The starting design is an antibody Fv set against a bacterial YkgJ family cysteine cluster protein, with both its heavy and light chains reaching the target. All structures and binding outcomes described here are computed, and none has been measured.

The target sequence is: MTDLEFEELCIRCGGCCGSFDGNPCEHLRRDEKGLCYCAIYENRFGWHKTVSRRELECVPIIEKLTEEWIGEHVCAYKRKFEKN

The starting design is: VH: QVQLQQPGAELVKPGASVKLSCKASGYTFTSYFMHWVKQRPGRGLEWIGRIDPYFDKPAYNEKFKSKATLQVDKPSSTAYMQLSSLTSEDSAVYYCARGPSGYRDSAKYWGQGTTLTVSS VL: QAVVTQESALTTSPGETVTLTCRSSTGARITLRSANWVQEKPDHLFTGLIGGRNYKNPGVPARFSGSLIGDKAALTITGGQTEDEAIYFCALREIFNRVFGGGTKLTVL

A model of the two together, with the target as the first chain:
């Protein structure tokens, strides 16, 4: 799977950036269709603040798969690694 | 201030079921997973499972899938774990612990534990 | 099913540096980076110290730090204190599971 194909798996639910828990990353945005995106996408990796000023670290999604977040069951990447 | 309040003790008979509670306060209940952990003397800690309280979505350690059922009551900010078909192997201290909200403040807050005794 | 292995006991002295380790039977580095460290003090007082990618929880004393050393996750206490006498559990995160180690009893003499 190419890096481009892997990135295209995302359905832009925003869950890993806190879209469901009321305390998202300060850079999280929604487009006119309601899909989430990062305002600093090209420079997203590293330490950032949430809207309540808590720290979070943005890393490639493959590194976050062992973590948990509210709404994680919606995430296309986690669902890809789920076995029935 | 974050608090997870659990009853101190429960005494039940073999074969019965019990529903253990964990009342959360001091934070937005639906923003954090609730985890459940079993401790027996000399046997360390066993992860039972966790529940996403926003979506009401539990996940279980396979070992406990037929033993435990995780639930939440959002209006009371209370998490529940029901244990079924109790045996002496279920005698243990059971903890709830608040999970991270995707931000790695990993299980900083724990309840004081409920000591479950399964005895004839 | 991963098995998580920790030292059963370690002894240190006030002011000394001690390192506790946590090994996974699978050895996966991404799982080791997700290692969480939890402290148990007498009367079942549990506190999370270190989260994934060595994140130190707010309020945890500066002397505690997490790291990877070779194929192990590590908790280092730099300049240990008598109140650090406790049992320390490592918990490794898998995508759909959490596995605790057996815990390390740290004695501070």
């Amino acid at each position: 799977m190419t890096d481009l194909e892997f990135e295209e798996l995302c359905i832009r639910c925003g869950g890993c950036c806190g879209s469901f828990d009321g305390n998202p990353c300060e850079h999280l945005r929604r487009d006119e269709k309601g899909l989430c995106y990062c305002a600093i996408y090209e420079n997203r990796f590293g330490w950032h603040k949430t809207v309540s000023r808590r720290e979070l670290e943005c890393v490639p999604i493959i590194e976050k798969l062992t973590e948990e977040w509210i709404g994680e069951h919606v995430c296309a990447y986690k669902r890809k690694f789920e076995k029935n | 201030q974050v608090q997870l309040q659990q009853p101190g003790a429960e005494l039940v008979k073999p074969g019965a079921s019990v529903k253990l509670s964990c009342k959360a306060s001091g934070y937005t209940f639906t923003s954090y997973f609730m985890h459940w952990v079993k401790q027996r003397p000399g046997r360390g800690l066993e992860w039972i499972g966790r529940i996403d309280p926003y979506f009401d979505k539990p996940a279980y350690n396979e070992k406990f899938k037929s033993k435990a059922t995780l639930q939440v009551d959002k209006p009371s900010s209370t998490a529940y774990m029901q244990l079924s078909s109790l045996t002496s192997e279920d005698s243990a201290v059971y903890y709830c612990a608040r999970g991270p909200s995707g931000y790695r403040d990993s299980a900083k807050y724990w309840g004081q534990g409920t000591t479950l005794t399964v005895s004839s | 099913q991963a098995v998580v292995t920790q030292e059963s006991a370690l002894t240190t002295s006030p002011g000394e540096t001690v390192t506790l380790t946590c090994r996974s039977s699978t050895g996966a580095r991404i799982t080791l980076r997700s290692a969480n460290w939890v402290q148990e003090k007498p009367d079942h007082l549990f506190t999370g110290l270190i989260g994934g990618r060595n994140y130190k929880n707010p309020g945890v004393p500066a002397r505690f730090s997490g790291s990877l050393i070779g194929d192990k996750a590590a908790l280092t206490i730099t300049g240990g204190q008598t109140e650090d006498e406790a049992i320390y559990f490592c918990a490794l995160r898998e995508i759909f599971n959490r596995v605790f180690g057996g815990g390390t009893k740290l004695t501070v003499l």

Residues are numbered sequentially along each chain, with no antibody numbering scheme. The Fv sits over a target loop running from T66 to G71. Target E68 forms salt bridges with heavy-chain R50 and light-chain R98 and a hydrogen bond with heavy-chain H35, while heavy-chain F33, D52, Y54 and F55 gather around target I70. CDR-H3 reaches target D21, R54 and L56, and light-chain I95 and F96 rest against target F81. Each candidate is made from the best design so far, called the parent, and compared with it.

The first candidate combines heavy-chain S31F and D52E with light-chain I30Y, and predicted binding is weaker. Heavy-chain F31 lies against target D21 and G22 but gives up the serine's hydrogen bond to the D21 backbone. Heavy-chain E52 keeps the aspartate's contacts and adds a hydrogen bond to target H73, and light-chain Y30 makes fuller contact with target T66. The lost bond may outweigh these gains, though no change is tested alone.

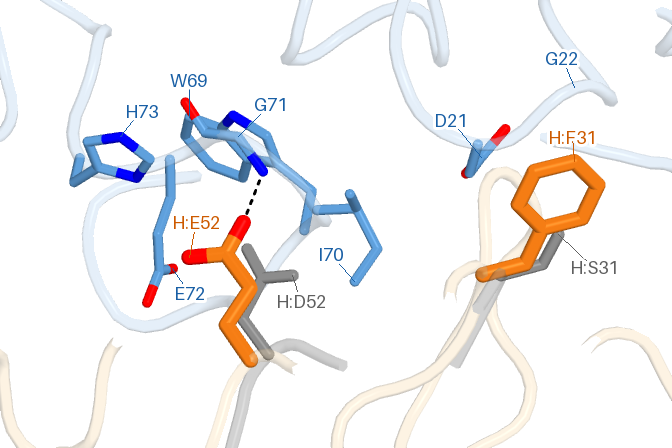
Heavy-chain D52E and S31F near target D21, G22, I70, G71 and H73, with old side chains in gray, new ones in orange and target residues in blue. Throughout, dashed lines are the polar contacts of just the one model drawn; the discussion ignores those that don't recur across predictions.

With heavy-chain F33Y, D52N and Y103W, computed binding goes down sharply. The complex can no longer be modelled with confidence, so there are no new contacts to interpret. In the parent, these positions touch target E68 to E72 and L56, and any of the three changes could be responsible.

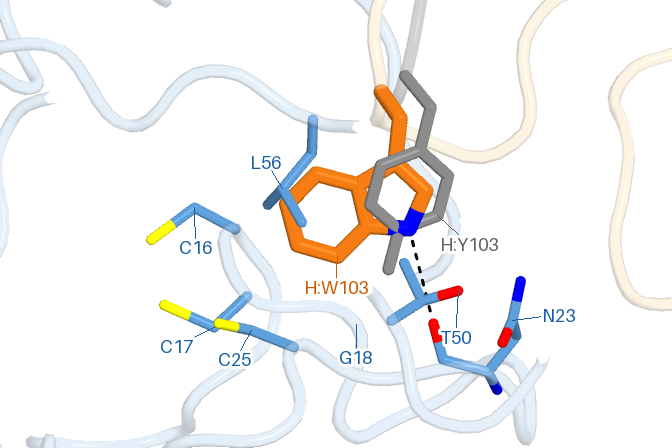
Heavy-chain Y103W with target C16, C17, G18, T50 and L56.

Heavy-chain D52L and Y103A give much weaker predicted binding. Leucine still touches target I70 but cannot hydrogen-bond to the G71 backbone through its side chain, and alanine loses the tyrosine's contact with target L56. The Fv settles differently: heavy-chain F33 and Y54 leave target I70, heavy-chain F55 leaves target F20, and heavy-chain D105 comes close to the like-charged target E68. The pair seems to remove supports that hold the Fv in position.

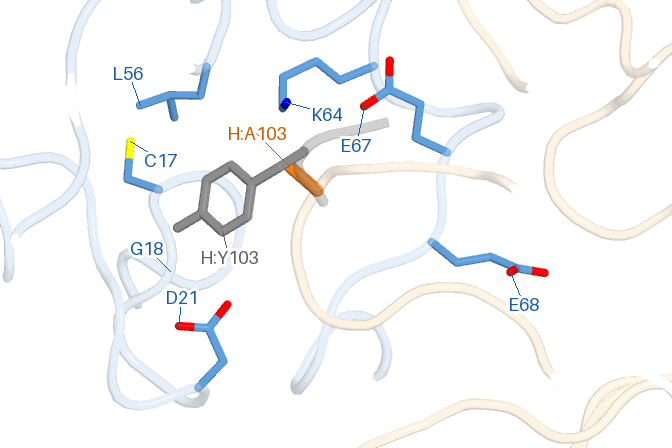
Heavy-chain Y103A with target L56, K64, E67 and E68.

Combining heavy-chain D52E and R104K with light-chain E94K leaves predicted affinity about level. Heavy-chain E52 bonds to the target G71 backbone and to H73 but loses contact with I70. Heavy-chain position 104 stays at the fringe, while light-chain K94 meets target N84 and light-chain I95 gains target K78 and E82. Glutamate at heavy-chain 52 appears tolerable in this company, but the starting design remains the parent.

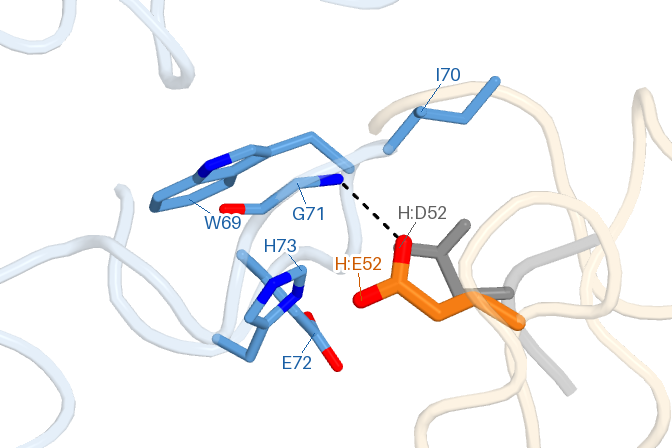
Heavy-chain D52E beside target I70, G71 and H73.

For heavy-chain S31R and F33L, predicted affinity rises. Arginine preserves the hydrogen bond to the target D21 backbone and brings a positive charge near that acidic residue. Leucine keeps the phenylalanine's contacts with target E68, W69 and I70, dropping only E72. Favorable charge or an easier fit for the smaller side chain could explain the gain. Both changes are carried forward.

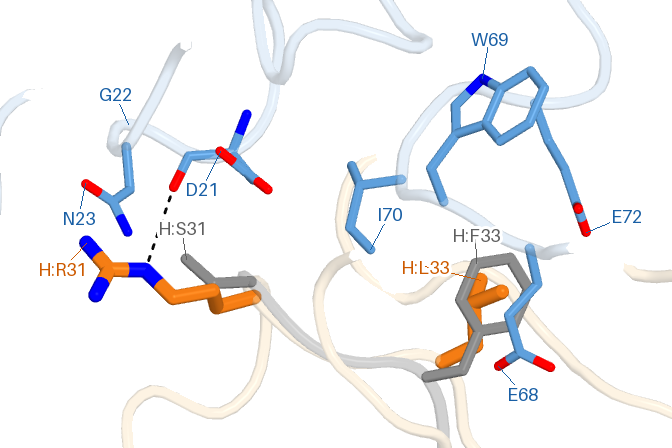
Heavy-chain F33L and S31R with target D21, G22, E68, W69, I70 and E72.

When heavy-chain R50F is paired with light-chain R93L, predicted affinity falls steeply. Heavy-chain R50 lies against target E68 and forms a salt bridge with E72, whereas phenylalanine only grazes them. Light-chain L93 all but loses target T66. The Fv moves, and light-chain R33 loses the salt bridges to target E57 and E67 that it makes in this parent. Removing two positive charges probably suits this acidic surface poorly.

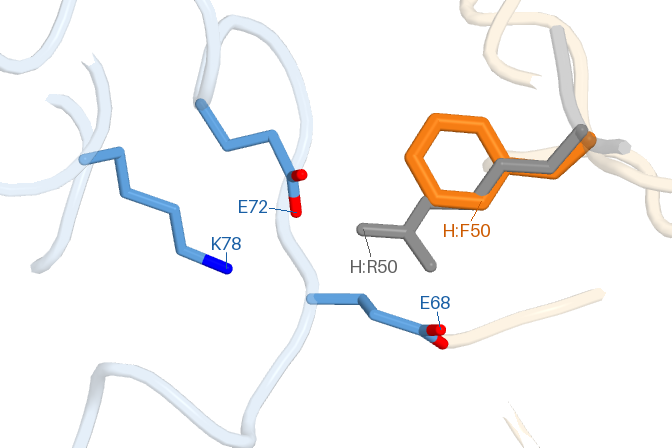
Heavy-chain R50F with target E68, E72 and K78.

Heavy-chain L33F and K108E, together with light-chain R98W, make predicted binding far weaker. No reliable placement of the Fv emerges. Heavy-chain F33 was compatible with the starting complex, and heavy-chain K108 has no consistent contact with the target. That makes the loss of the salt bridge from light-chain R98 to target E68 a natural suspect, although the added negative charge could also matter.

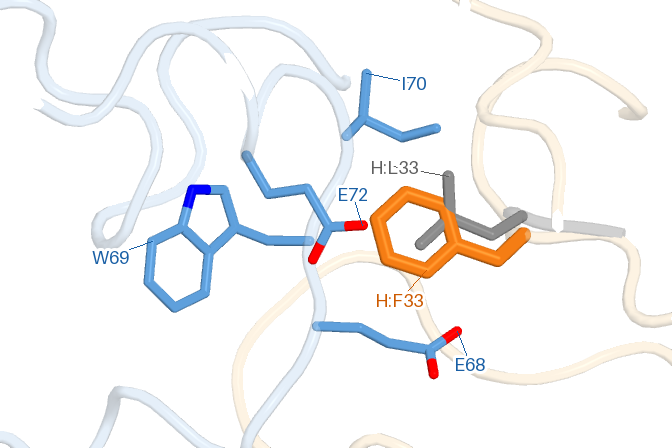
Heavy-chain L33F near target E68, W69, I70 and E72, with the candidate laid onto the parent's pose.

Under heavy-chain H35Y and Y103G, computed binding goes down. Heavy-chain Y35 keeps a hydrogen bond to target E68 and also presses against it. Heavy-chain Y103, which in this parent touches target E67, becomes a glycine that scarcely reaches the target. Light-chain R53 takes over contacts with target V59 and E67 from light-chain R33, whose salt bridge to E57 disappears. Removing the side chain at 103 plausibly costs something, though crowding at 35 may too.

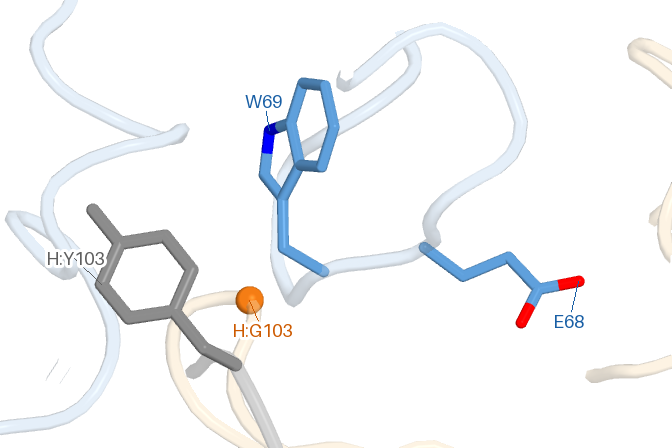
Heavy-chain Y103G near target E68 and W69, with the parent laid onto the new pose.

The single change heavy-chain S106D makes predicted binding stronger. Its own contacts do not explain this: serine makes no lasting contact, and aspartate merely sits near the like-charged target E68. Elsewhere, light-chain I30 gains target E63 and light-chain S34 hydrogen-bonds to target T66, while light-chain R33 and R53 each lose a salt bridge. The benefit may be indirect, perhaps through the shape of CDR-H3. This candidate becomes the parent.

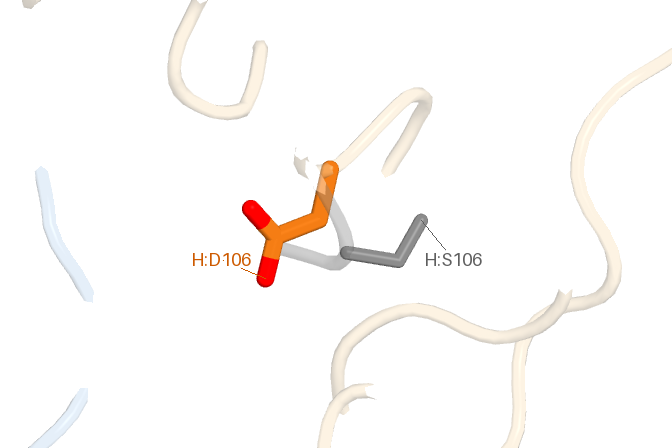
Heavy-chain S106D, with no target residue close enough to be drawn.

With heavy-chain D52Q, F55Y and R104L, predicted affinity falls a long way. Heavy-chain Q52 bonds to target G71 and H73 but leaves I70, and heavy-chain Y55 trades target G71 for I70. Heavy-chain L104 loses the arginine's hydrogen bond to the target E55 backbone. Heavy-chain R31, heavy-chain Y54 and light-chain R93 also lose contact with target D21, I70 and E68, respectively. The loosening is too widespread to assign to one change.

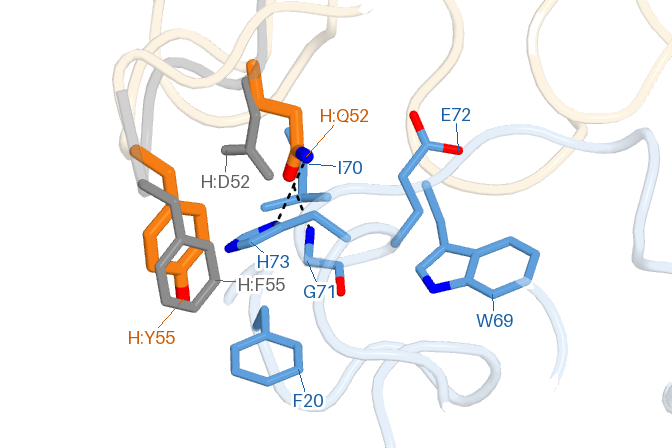
Heavy-chain D52Q and F55Y with target F20, I70, G71 and H73.

Heavy-chain Y54G and light-chain I95V yield weaker predicted binding. Glycine removes the ring that covers target I70. Valine still reaches target L65 and F81 but loses the isoleucine's contacts with K78 and E82. Heavy-chain F55 and P58 pick up new contacts around target H73 and V74, but these apparently fail to repay the loss of nonpolar surface.

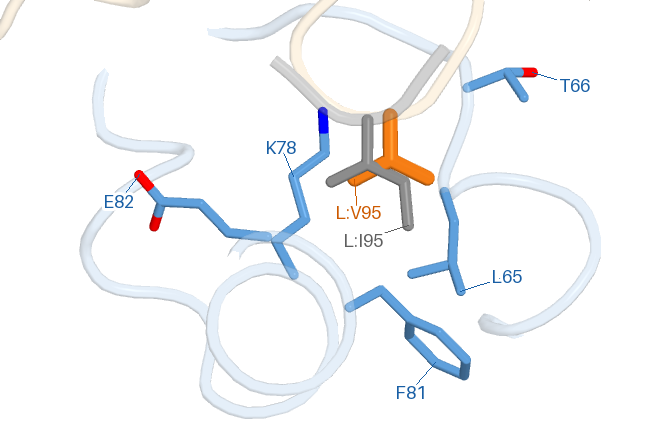
Light-chain I95V with target L65, K78, F81 and E82.

For heavy-chain D52L with light-chain T31P and R53I, computed binding goes down heavily. The modelled Fv finds no dependable position. The changes remove the side chain that bonds to the target G71 backbone and the arginine that pairs with target E67, and proline may distort CDR-L1. Leucine at heavy-chain 52 again accompanies a large loss, though again with other changes.

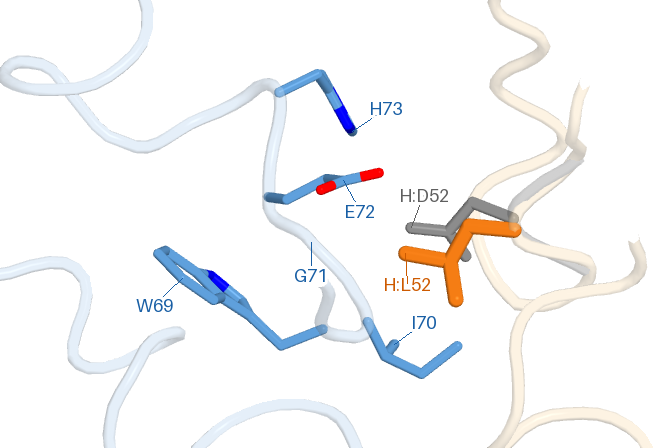
Heavy-chain D52L near target I70, G71 and H73, with the candidate laid onto the parent's pose.

With heavy-chain R50T alone, predicted affinity falls. The short, neutral threonine hardly reaches target E68 and forms neither of the arginine's salt bridges, to E68 and E72. Heavy-chain H35 also loses its hydrogen bond to target E68. This isolated change suggests that a long, positive side chain is worth having here despite the nearby charge of target K78.

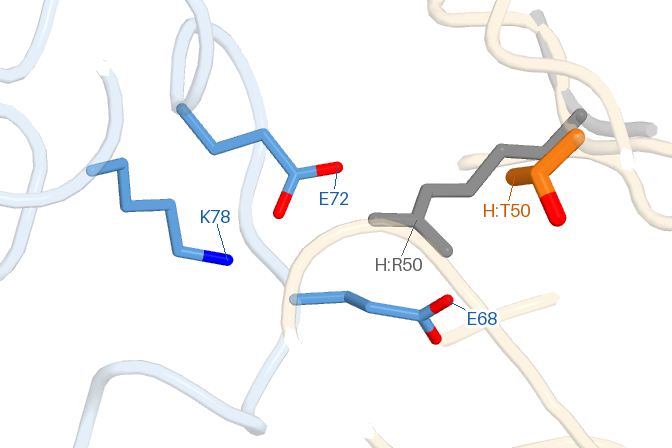
Heavy-chain R50T with target E68, E72 and K78.

Heavy-chain Y54F, G102I and Y103R arrive together, and computed binding goes up. Heavy-chain F54 still covers target I70, so that contact does not need the hydroxyl. Where glycine only brushed target E68, heavy-chain I102 nestles against target C17 and W69. Heavy-chain R103 exchanges the tyrosine's hydrogen bond to the target E57 backbone for a salt bridge with D21, a hydrogen bond to the N23 backbone and contacts with T50 and R54. Neighboring heavy-chain R104 now lies against target W47 and engages E55 through both backbone and charge. The better-seated CDR-H3 is the likely source of the gain, and all three changes are carried forward.

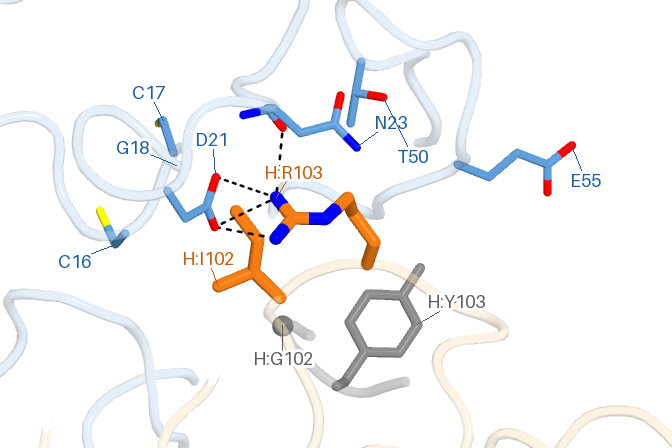
Heavy-chain Y103R and G102I with target C17, D21, N23, T50 and E55, with the parent laid onto the new pose.

After heavy-chain I102V and R104Y, predicted binding is weaker. Valine touches target L56 in place of C17 and W69. Tyrosine keeps a hydrogen bond to the target E55 backbone but loses the salt bridge and the contact with W47. Between them, the unchanged heavy-chain R103 lets go of target D21, N23 and T50, which suggests that these three positions work as a unit.

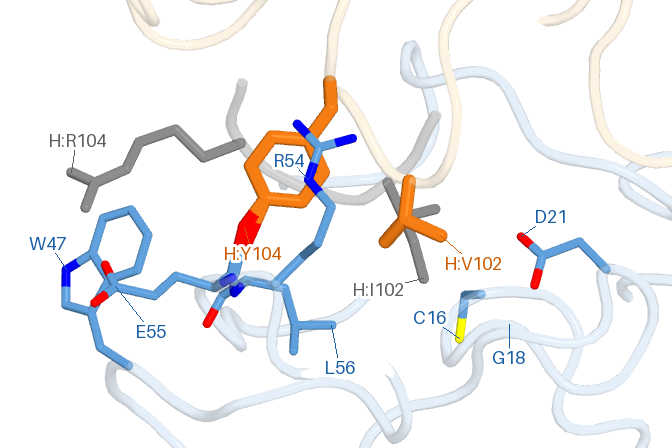
Heavy-chain I102V and R104Y with target D21, W47, R54, E55 and L56.

Light-chain L32G leaves computed binding essentially unchanged. Neither leucine nor glycine holds a contact with the target. The salt bridge to target E63 passes from light-chain R33 to light-chain R53, which looks like an even exchange, and the parent is kept.

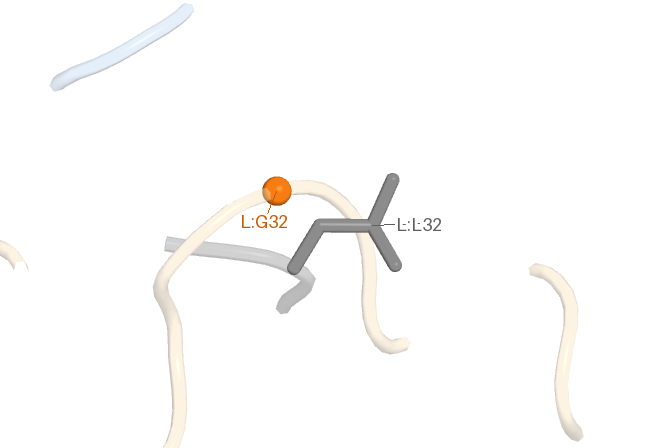
Light-chain L32G, with no target residue near enough to be shown.

The best design overall carries heavy-chain S31R, F33L, Y54F, G102I, Y103R and S106D, with the light chain unaltered. Its predicted binding is far stronger than that of the starting design, and its interface is modelled with confidence.

The final design is: VH: QVQLQQPGAELVKPGASVKLSCKASGYTFTRYLMHWVKQRPGRGLEWIGRIDPFFDKPAYNEKFKSKATLQVDKPSSTAYMQLSSLTSEDSAVYYCARGPSIRRDDAKYWGQGTTLTVSS VL: QAVVTQESALTTSPGETVTLTCRSSTGARITLRSANWVQEKPDHLFTGLIGGRNYKNPGVPARFSGSLIGDKAALTITGGQTEDEAIYFCALREIFNRVFGGGTKLTVL

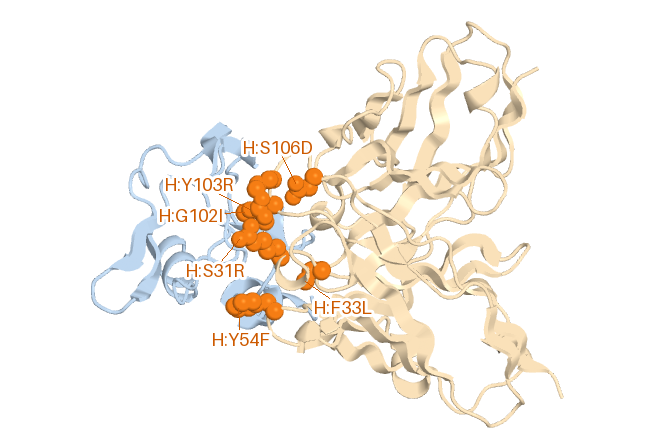
The whole final complex, with the target in pale blue, the binder in pale orange and the side chains that differ from the start as orange spheres.

The predictions favor a binder that meets this target's acidic residues with long, positive side chains. Heavy-chain R50 pairs with target E72, light-chain R98 with E68, light-chain R53 with E57 and E67, and heavy-chain R103 and R104 with D21 and E55. Hydrogen bonds complete the polar network: heavy-chain H35 to target E68, and heavy-chain R31 and D52 to the target backbone at D21 and G71. Heavy-chain D106 also helps, for reasons the contacts leave open.

Between these charges, the predictions favor well-fitted nonpolar groups: leucine at heavy-chain 33 and aromatic rings at heavy-chain 54 and 55 around target I70 and F20, isoleucine at heavy-chain 102 against target C17 and W69, and isoleucine at light-chain 95 against target L65 and F81. They disfavor replacing the interface arginines with neutral residues, putting leucine at heavy-chain 52, and trimming heavy-chain 54, 102 or 103 or light-chain 95. Most of these preferences rest on combined changes, with only heavy-chain R50 and D106 supported by changes tested alone.